Substitutions in a minibinder against a clostridial carbohydrate-binding module

The starting design was a 69-residue minibinder that lay with two helices and their connecting loop against its target, a Clostridium protein containing a family 96 carbohydrate-binding module. All structures and binding outcomes here were computed, not measured in an experiment.

Target sequence: MSKIIKVNCNSSTTIDMIRPEYSNTTGDKLIVGTHYLKTNLYNIFVSVLKFNPIDIKIEDIESVSLYLYLDNLLCNDLSFKNIAISKNIDNPDLNKISWKSPPKISKNHYINVCFPYSYVDSFIDIDITSLYKSSKIDTEDFSITLSSGTSKNTSIVRFDSAYSINKPYLVIRLRENIYDDIPLEYTDEYSIKSPPYNSNSSCPFRNIDFSKLNKLEESTKILTKEIASIKTNISDLNKKYTNLNNAIKDITSKNNRISDIELTKNNLKSITDTVSSLKDEVKSLNSRLNSISIEPILDE

Starting design: STPQEQLRELMEAVGFSEEEIEETLDEFKDEPELIKLIIEMFFISGPPKDEAKEGLELIIKYFIEYMNE

This is the structural model for those sequences.
Amino acid sequence: MSKIIKVNCNSSTTIDMIRPEYSNTTGDKLIVGTHYLKTNLYNIFVSVLKFNPIDIKIEDIESVSLYLYLDNLLCNDLSFKNIAISKNIDNPDLNKISWKSPPKISKNHYINVCFPYSYVDSFIDIDITSLYKSSKIDTEDFSITLSSGTSKNTSIVRFDSAYSINKPYLVIRLRENIYDDIPLEYTDEYSIKSPPYNSNSSCPFRNIDFSKLNKLEESTKILTKEIASIKTNISDLNKKYTNLNNAIKDITSKNNRISDIELTKNNLKSITDTVSSLKDEVKSLNSRLNSISIEPILDE
Amino acid sequence: STPQEQLRELMEAVGFSEEEIEETLDEFKDEPELIKLIIEMFFISGPPKDEAKEGLELIIKYFIEYMNE
Repeated sequence: MSKIIKVNCNSSTTIDMIRPEYSNTTGDKLIVGTHYLKTNLYNIFVSVLKFNPIDIKIEDIESVSLYLYLDNLLCNDLSFKNIAISKNIDNPDLNKISWKSPPKISKNHYINVCFPYSYVDSFIDIDITSLYKSSKIDTEDFSITLSSGTSKNTSIVRFDSAYSINKPYLVIRLRENIYDDIPLEYTDEYSIKSPPYNSNSSCPFRNIDFSKLNKLEESTKILTKEIASIKTNISDLNKKYTNLNNAIKDITSKNNRISDIELTKNNLKSITDTVSSLKDEVKSLNSRLNSISIEPILDE
Repeated sequence: STPQEQLRELMEAVGFSEEEIEETLDEFKDEPELIKLIIEMFFISGPPKDEAKEGLELIIKYFIEYMNE
């Protein structure tokens, strides 16, 4: 029998190279990686997360999993993304860190993870047990930095932040008391896992043949063609929408004309009835007129 | 719409003055492709609503330095 503790991310931020005194502490997304436009025109992003401390001894913790919601990948030369997750040495104030004053990270306590495009729009779970246990200060927040190396290609991952619907969280699994364990009742603590993708030392997608991806220029051309096709499809959909609106207007106009025809029919019937009534009155008057005669004056 | 019109609209939305907007557009008058990249970088960076003007100012400054490098 084991207990599970869920710890939500209490705060997060993203800092970047071109805004060196800035920290995006209210943003709903975390960005990690390089946005590369051309030589000497690029930006680099690093994200920081903080989690509340728990009142549990480190030796009572069996494992710790980090859950991040993968919102998007933008990598123009690869079908996957690598990031590093590093333990912060100090408990950084996310309002005061920036590219100029970055968080101090451990050189010895980090892990590397990678994930393919197929994981977009899902939570990924990452075993960070060794990172969590490495240097515990029970009264301070647990803090990590997400980073990646500089690239000459756009290579960005985006996660939901602490201020989004799918905020990051930890799942901490506690060790059972094994002493005379009597599983009087089994509590099935469901491990919440997205499709598993967790790599501590190497990315299983690294053997998706970078040499075959040397045709990344061709991939860029393919994406450009797909964007153009999407633009054409949007244009076609707009035309269909316009045509449907015009058809609706035509139907409405025809319905109005039908109502006008019915009104005219009713008016015509009313006139016909009135004429018939007047005809009857004329016939009646003619009969009465014909019955009036000038009679000679006679005596008696 | 042109990149110039798009940048003007963006700058108006985040609170730049007409004078600031005209100075910026004149700076990039021969570089419409850089204007497209300024806009792209602004939206990728995702500044908070309350700091959007400062964020765009820093990006514009970065591009001006790039042009003059």

Binder helix 3 rested on target His35, Leu37 and Phe45. The connecting loop met target Tyr22 and Asn24, while helix 4 covered target Ile18, Arg19 and Leu41. Each candidate was made from, and compared with, the best design so far, called the baseline.

The predicted binding outcome for p.Ser45Val was a large loss. In helix 3, the serine had rested against target Phe45 and hydrogen-bonded through its backbone to target Arg19. With valine, the binder could not be placed reliably, suggesting that a branched side chain did not fit there.

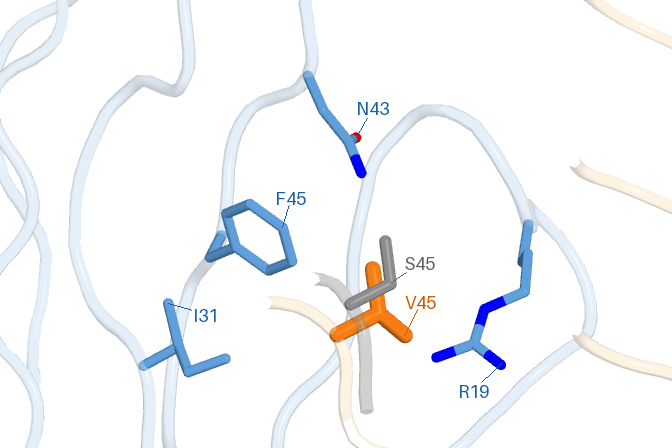
Binder p.Ser45Val near target Arg19 and Phe45, with the old side chain gray, the new one orange and target residues blue. Throughout, dashed lines are the polar contacts of just the one model drawn; only those that persist from model to model count as bonds in the text.

After p.Gly46Glu, p.Glu51Gln and p.Glu69Gln, the binder showed a large gain in predicted affinity. In the loop, Glu46 kept glycine's backbone hydrogen bond to target Asn24, reached target Lys29 and Ile31, and formed a salt bridge with target Arg158. Binder Glu51 had only leaned on target Tyr22, whereas Gln51, whose amide can donate hydrogen bonds, bonded to the backbone of target Ser23, Thr25 and Thr26. Position 69 made no lasting contact in either form. The substitutions at 46 and 51 were thus the likelier contributors, though neither was isolated. All three entered the baseline.

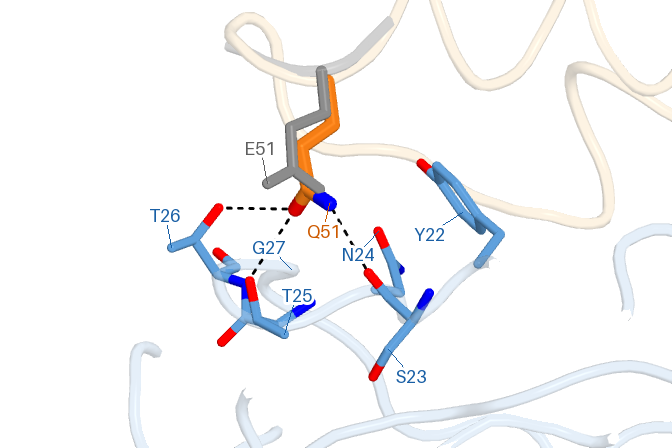
Binder p.Glu51Gln beside target Tyr22 through Gly27, with the old binder overlaid on the new pose.

With p.Gln51Met, predicted binding went down. Methionine lay against target Tyr22 and Asn24 but made none of glutamine's hydrogen bonds, so nonpolar contact seemed a poor replacement along this target loop. Gln51 stayed.

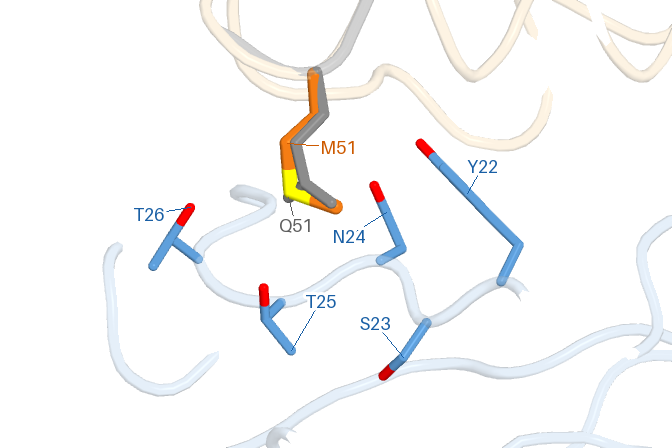
Binder p.Gln51Met beside target Tyr22 through Thr26, shown as an overlay.

The next candidate carried p.Ile59Met, and the computed result was essentially no change. Both hydrophobic side chains reached from helix 4 to target Arg19, apparently doing the same job. The baseline kept isoleucine.

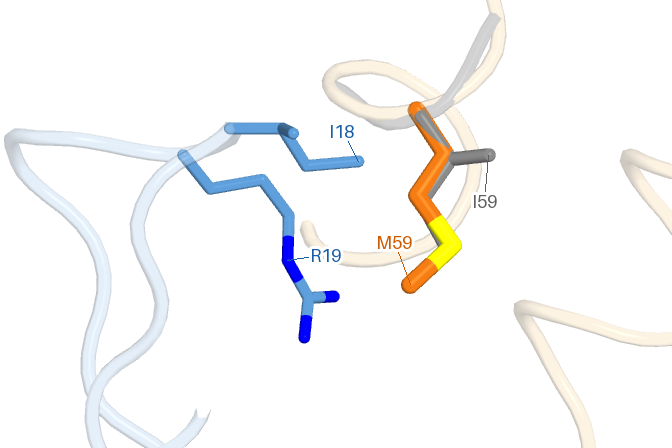
Binder p.Ile59Met near target Ile18 and Arg19, shown as an overlay.

For p.Met41Tyr, p.Gln51Leu and p.Gly55Asp, the modelled outcome was a large loss. Binder Met41 had nestled among target Ile18, His35, Leu37 and Tyr42, Gln51 had bonded to the target loop, and the Gly55 backbone to target Arg19. No dependable arrangement emerged for this candidate, and the effects of added bulk, a lost amide and a new charge could not be separated.

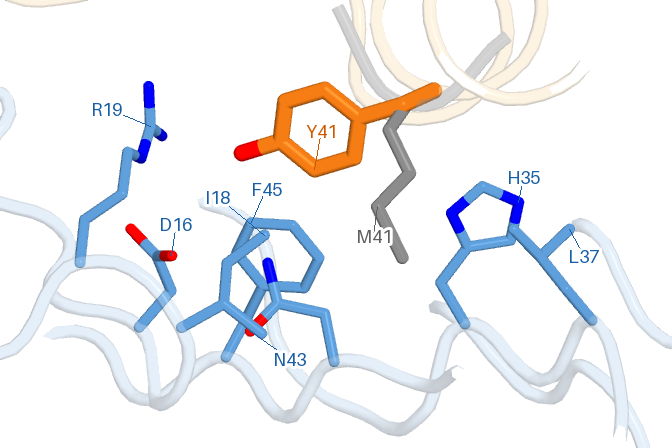
Binder p.Met41Tyr laid onto the earlier pose, near target Ile18, His35 and Leu37.

After p.Pro48Ile, p.Gln51Tyr and p.Leu58Phe, expected affinity fell far below the baseline. The binder shifted. Ile48 lost proline's contacts with target Thr26 and Gly27, and Tyr51 merely grazed target Thr26. Phe58 met target Arg19 and Tyr22 as leucine had, so the loop substitutions were the more plausible culprits.

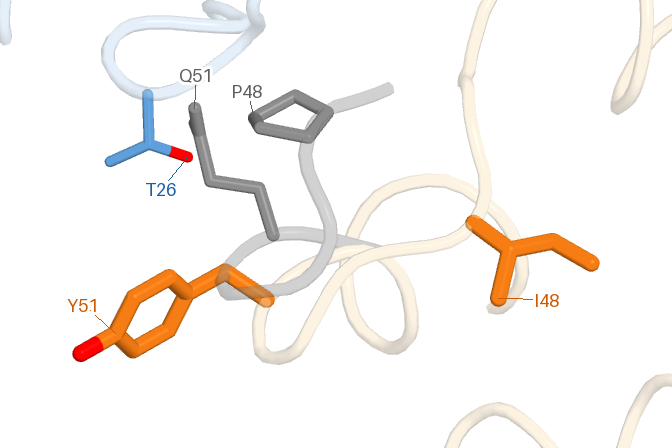
Binder p.Gln51Tyr and p.Pro48Ile with target Thr26, shown as an overlay.

With p.Gly55Asp alone, predicted binding dropped sharply. The aspartate, in helix 4, replaced glycine's backbone hydrogen bond to target Arg19 with a salt bridge. However, binder Ser45 lost touch with target Phe45, and binder Glu46 with target Asn24 and Lys29. Making room for a side chain probably cost more than the charge pair returned.

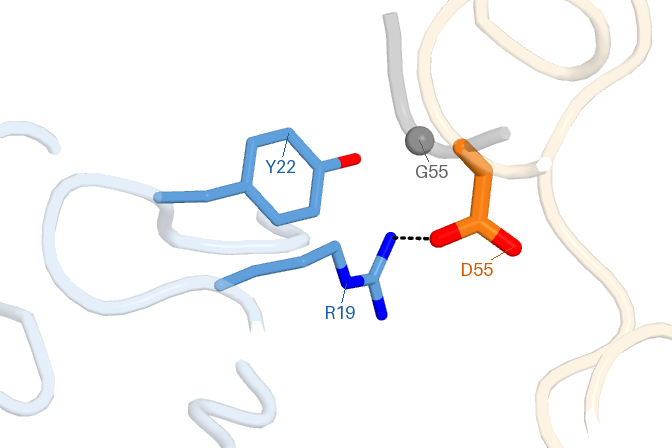
Binder p.Gly55Asp near target Arg19 and Tyr22.

Another candidate introduced p.Ser45Tyr, and the computed result was a steep decline. Serine had sat against target Phae45, but tyrosine left the binder without a credible placement. Together with the valine result, this suggested room for only a small residue.

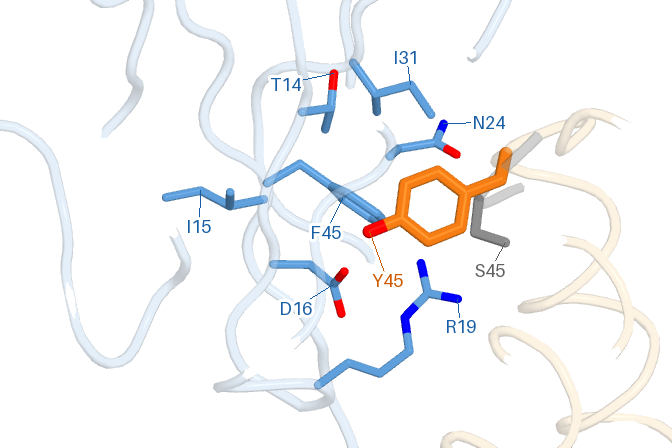
Binder p.Ser45Tyr laid onto the earlier pose, near target Arg19, Ile31 and Phe45.

The predicted outcome for p.Leu37Val, p.Glu54Asp and p.Tyr62Phe was a loss against the baseline. Binder Val37 still touched the target's own Leu37, but the shorter Asp54 no longer held glutamate's contact with target Tyr22. Phe62 stayed against target Ile18 and Leu41 yet, lacking a hydroxyl, gave up hydrogen bonds to the backbone of target Asn40 and Tyr42. Either helix 4 substitution could have mattered.

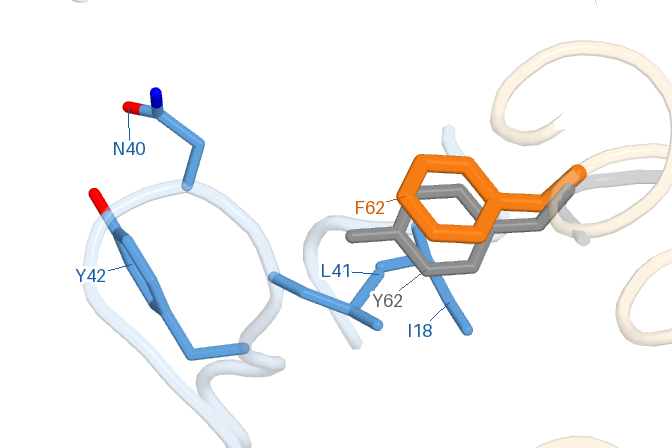
Binder p.Tyr62Phe near target Ile18, Asn40, Leu41 and Tyr42.

After p.Leu37Glu, p.Gln51Asn and p.Tyr66Val, the binder showed a large loss in modelled affinity. Glu37 added hydrogen bonds to target Lys38 and Thr39, while Val66 kept target Leu41 but lost tyrosine's contact with target Lys38. Asn51, one carbon shorter than glutamine, only brushed target Tyr22. Its amide probably could not reach the target backbone, although that substitution was not tested alone.

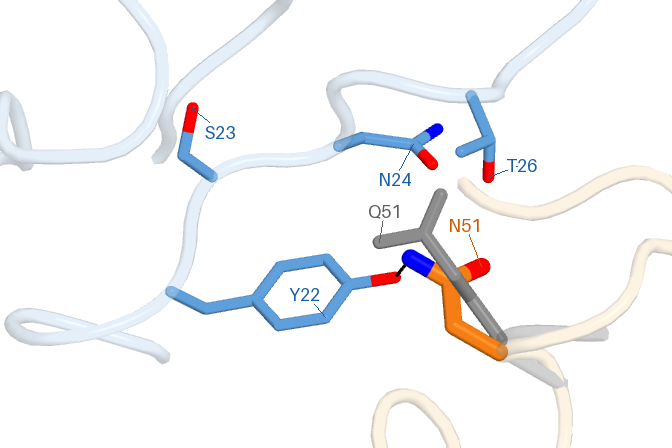
Binder p.Gln51Asn with target Tyr22, Ser23, Asn24 and Thr26, shown as an overlay.

With p.Pro47Ile, predicted binding went up. The loop proline had scarcely met target Tyr22 and Asn24, whereas isoleucine settled against target Arg19. Binder Gln51 also gained a hydrogen bond to that arginine while losing one to target Tyr22. Arginine's aliphatic stem can accept hydrophobic contact, and removing proline may have let the loop adjust. This candidate became the baseline.

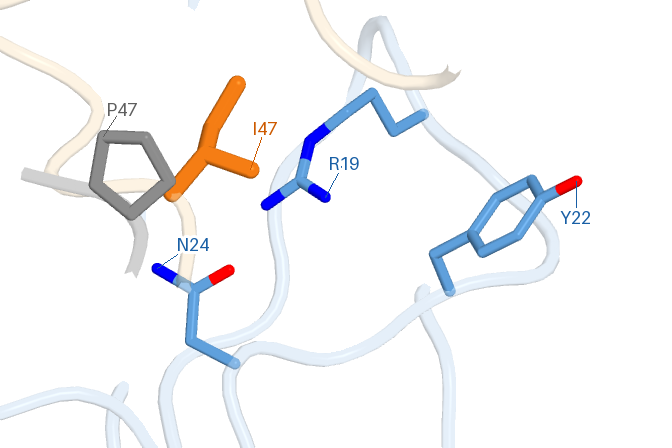
Binder p.Pro47Ile near target Arg19, Tyr22 and Asn24.

The binder then received p.Gln51Leu, and the computed result was a severe decline. Glutamine had hydrogen-bonded to target Arg19 and the backbone of target Ser23. Leucine's side chain can do neither, which may explain why no trustworthy complex was obtained.

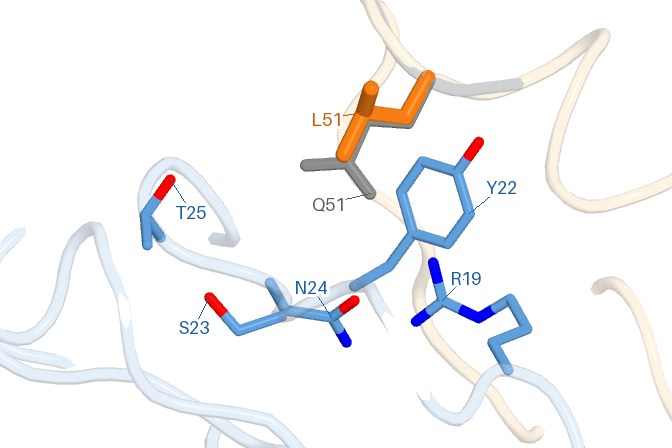
Binder p.Gln51Leu laid onto the earlier pose, near target Arg19, Tyr22 and Ser23.

For p.Leu37Ile, p.Phe63Leu and p.Tyr66Trp, the predicted outcome was a wash. Binder Ile37 added contacts with target Lys38 and Leu41, and Leu63 kept phenylalanine's place on target Leu41. Trp66 spread beyond that leucine to target Lys38 and Asn40 and bonded to the backbone of target Thr39, while binder Met41 lost target Tyr42. The broader contact brought no evident benefit, and the baseline stood.

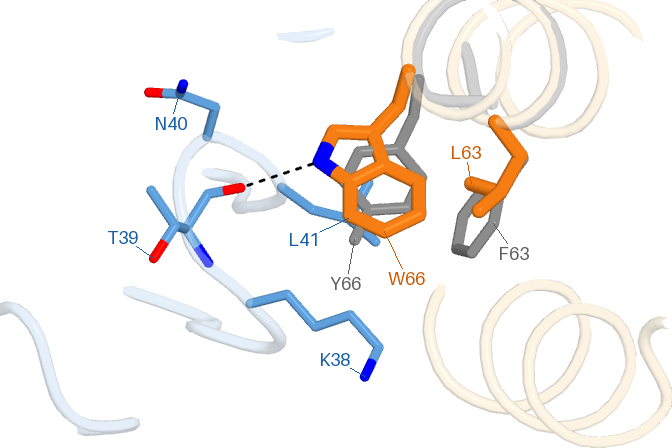
Binder p.Tyr66Trp and p.Phe63Leu beside target Lys38 through Leu41, shown as an overlay.

After p.Leu34Lys, p.Ile59Asn and p.Tyr66Arg, expected affinity was far lower. Lys34 lost leucine's faint contacts with target Lys38 and Leu41, and Arg66 gave up tyrosine's hold on target Leu41, only skimming target Asn40. Asn59 gained a hydrogen bond to target Arg19, but the binder shifted, bringing its Glu46 near the like-charged target Asp28. Placing charges around a hydrophobic patch may have unseated it.

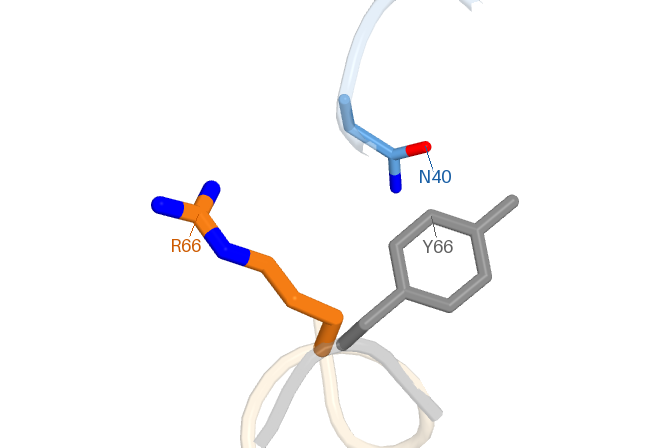
Binder p.Tyr66Arg with target Asn40, shown as an overlay.

With p.Leu37Gln, predicted binding stayed about level. Glutamine lay against target Leu37 just as leucine had, suggesting that this helix 3 position tolerated a neutral polar group. It was not carried forward.

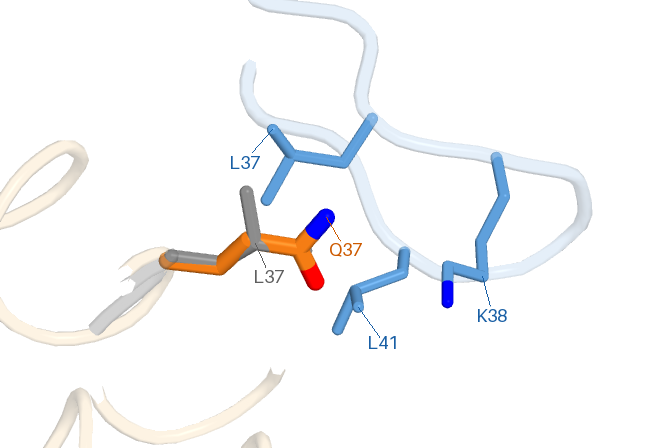
Binder p.Leu37Gln near target Leu37, Lys38 and Leu41.

The best design overall carried p.Gly46Glu, p.Pro47Ile, p.Glu51Gln and p.Glu69Gln. It was predicted to bind far better than the start, with a confidently modelled interface.

Final design: STPQEQLRELMEAVGFSEEEIEETLDEFKDEPELIKLIIEMFFISEIPKDQAKEGLELIIKYFIEYMNQ

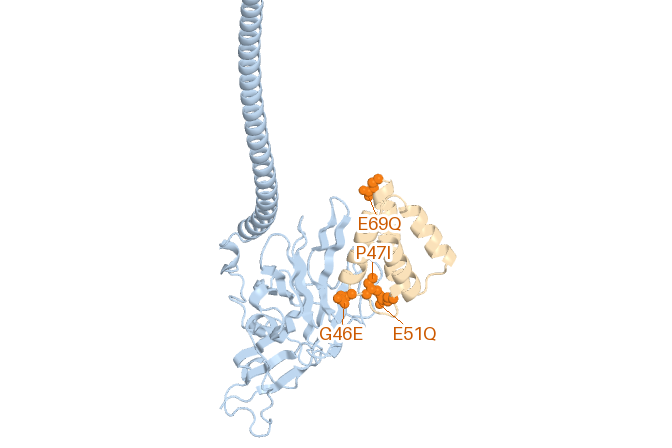
The whole final complex, with the target pale blue, the binder pale orange and side chains that differ from the start as orange spheres.

The predictions favored a binder loop with glutamate at 46 facing target Arg158, isoleucine at 47 against target Arg19, and glutamine at 51 bonding to the target backbone. Every candidate that replaced this glutamine fared worse. They also favored keeping Ser45 and Gly55 small, even when a larger residue offered a salt bridge. On the weaker evidence of combined substitutions, they favored retaining binder Met41, Pro48 and the Tyr62 hydroxyl, with an aromatic residue at 66 over target Leu41. Binder positions 37, 59 and 63 allowed some variation. What the predictions disfavored was crowding the close-fitting positions, surrendering the loop's hydrogen bonds and, more tentatively, adding positive charge near target Leu41.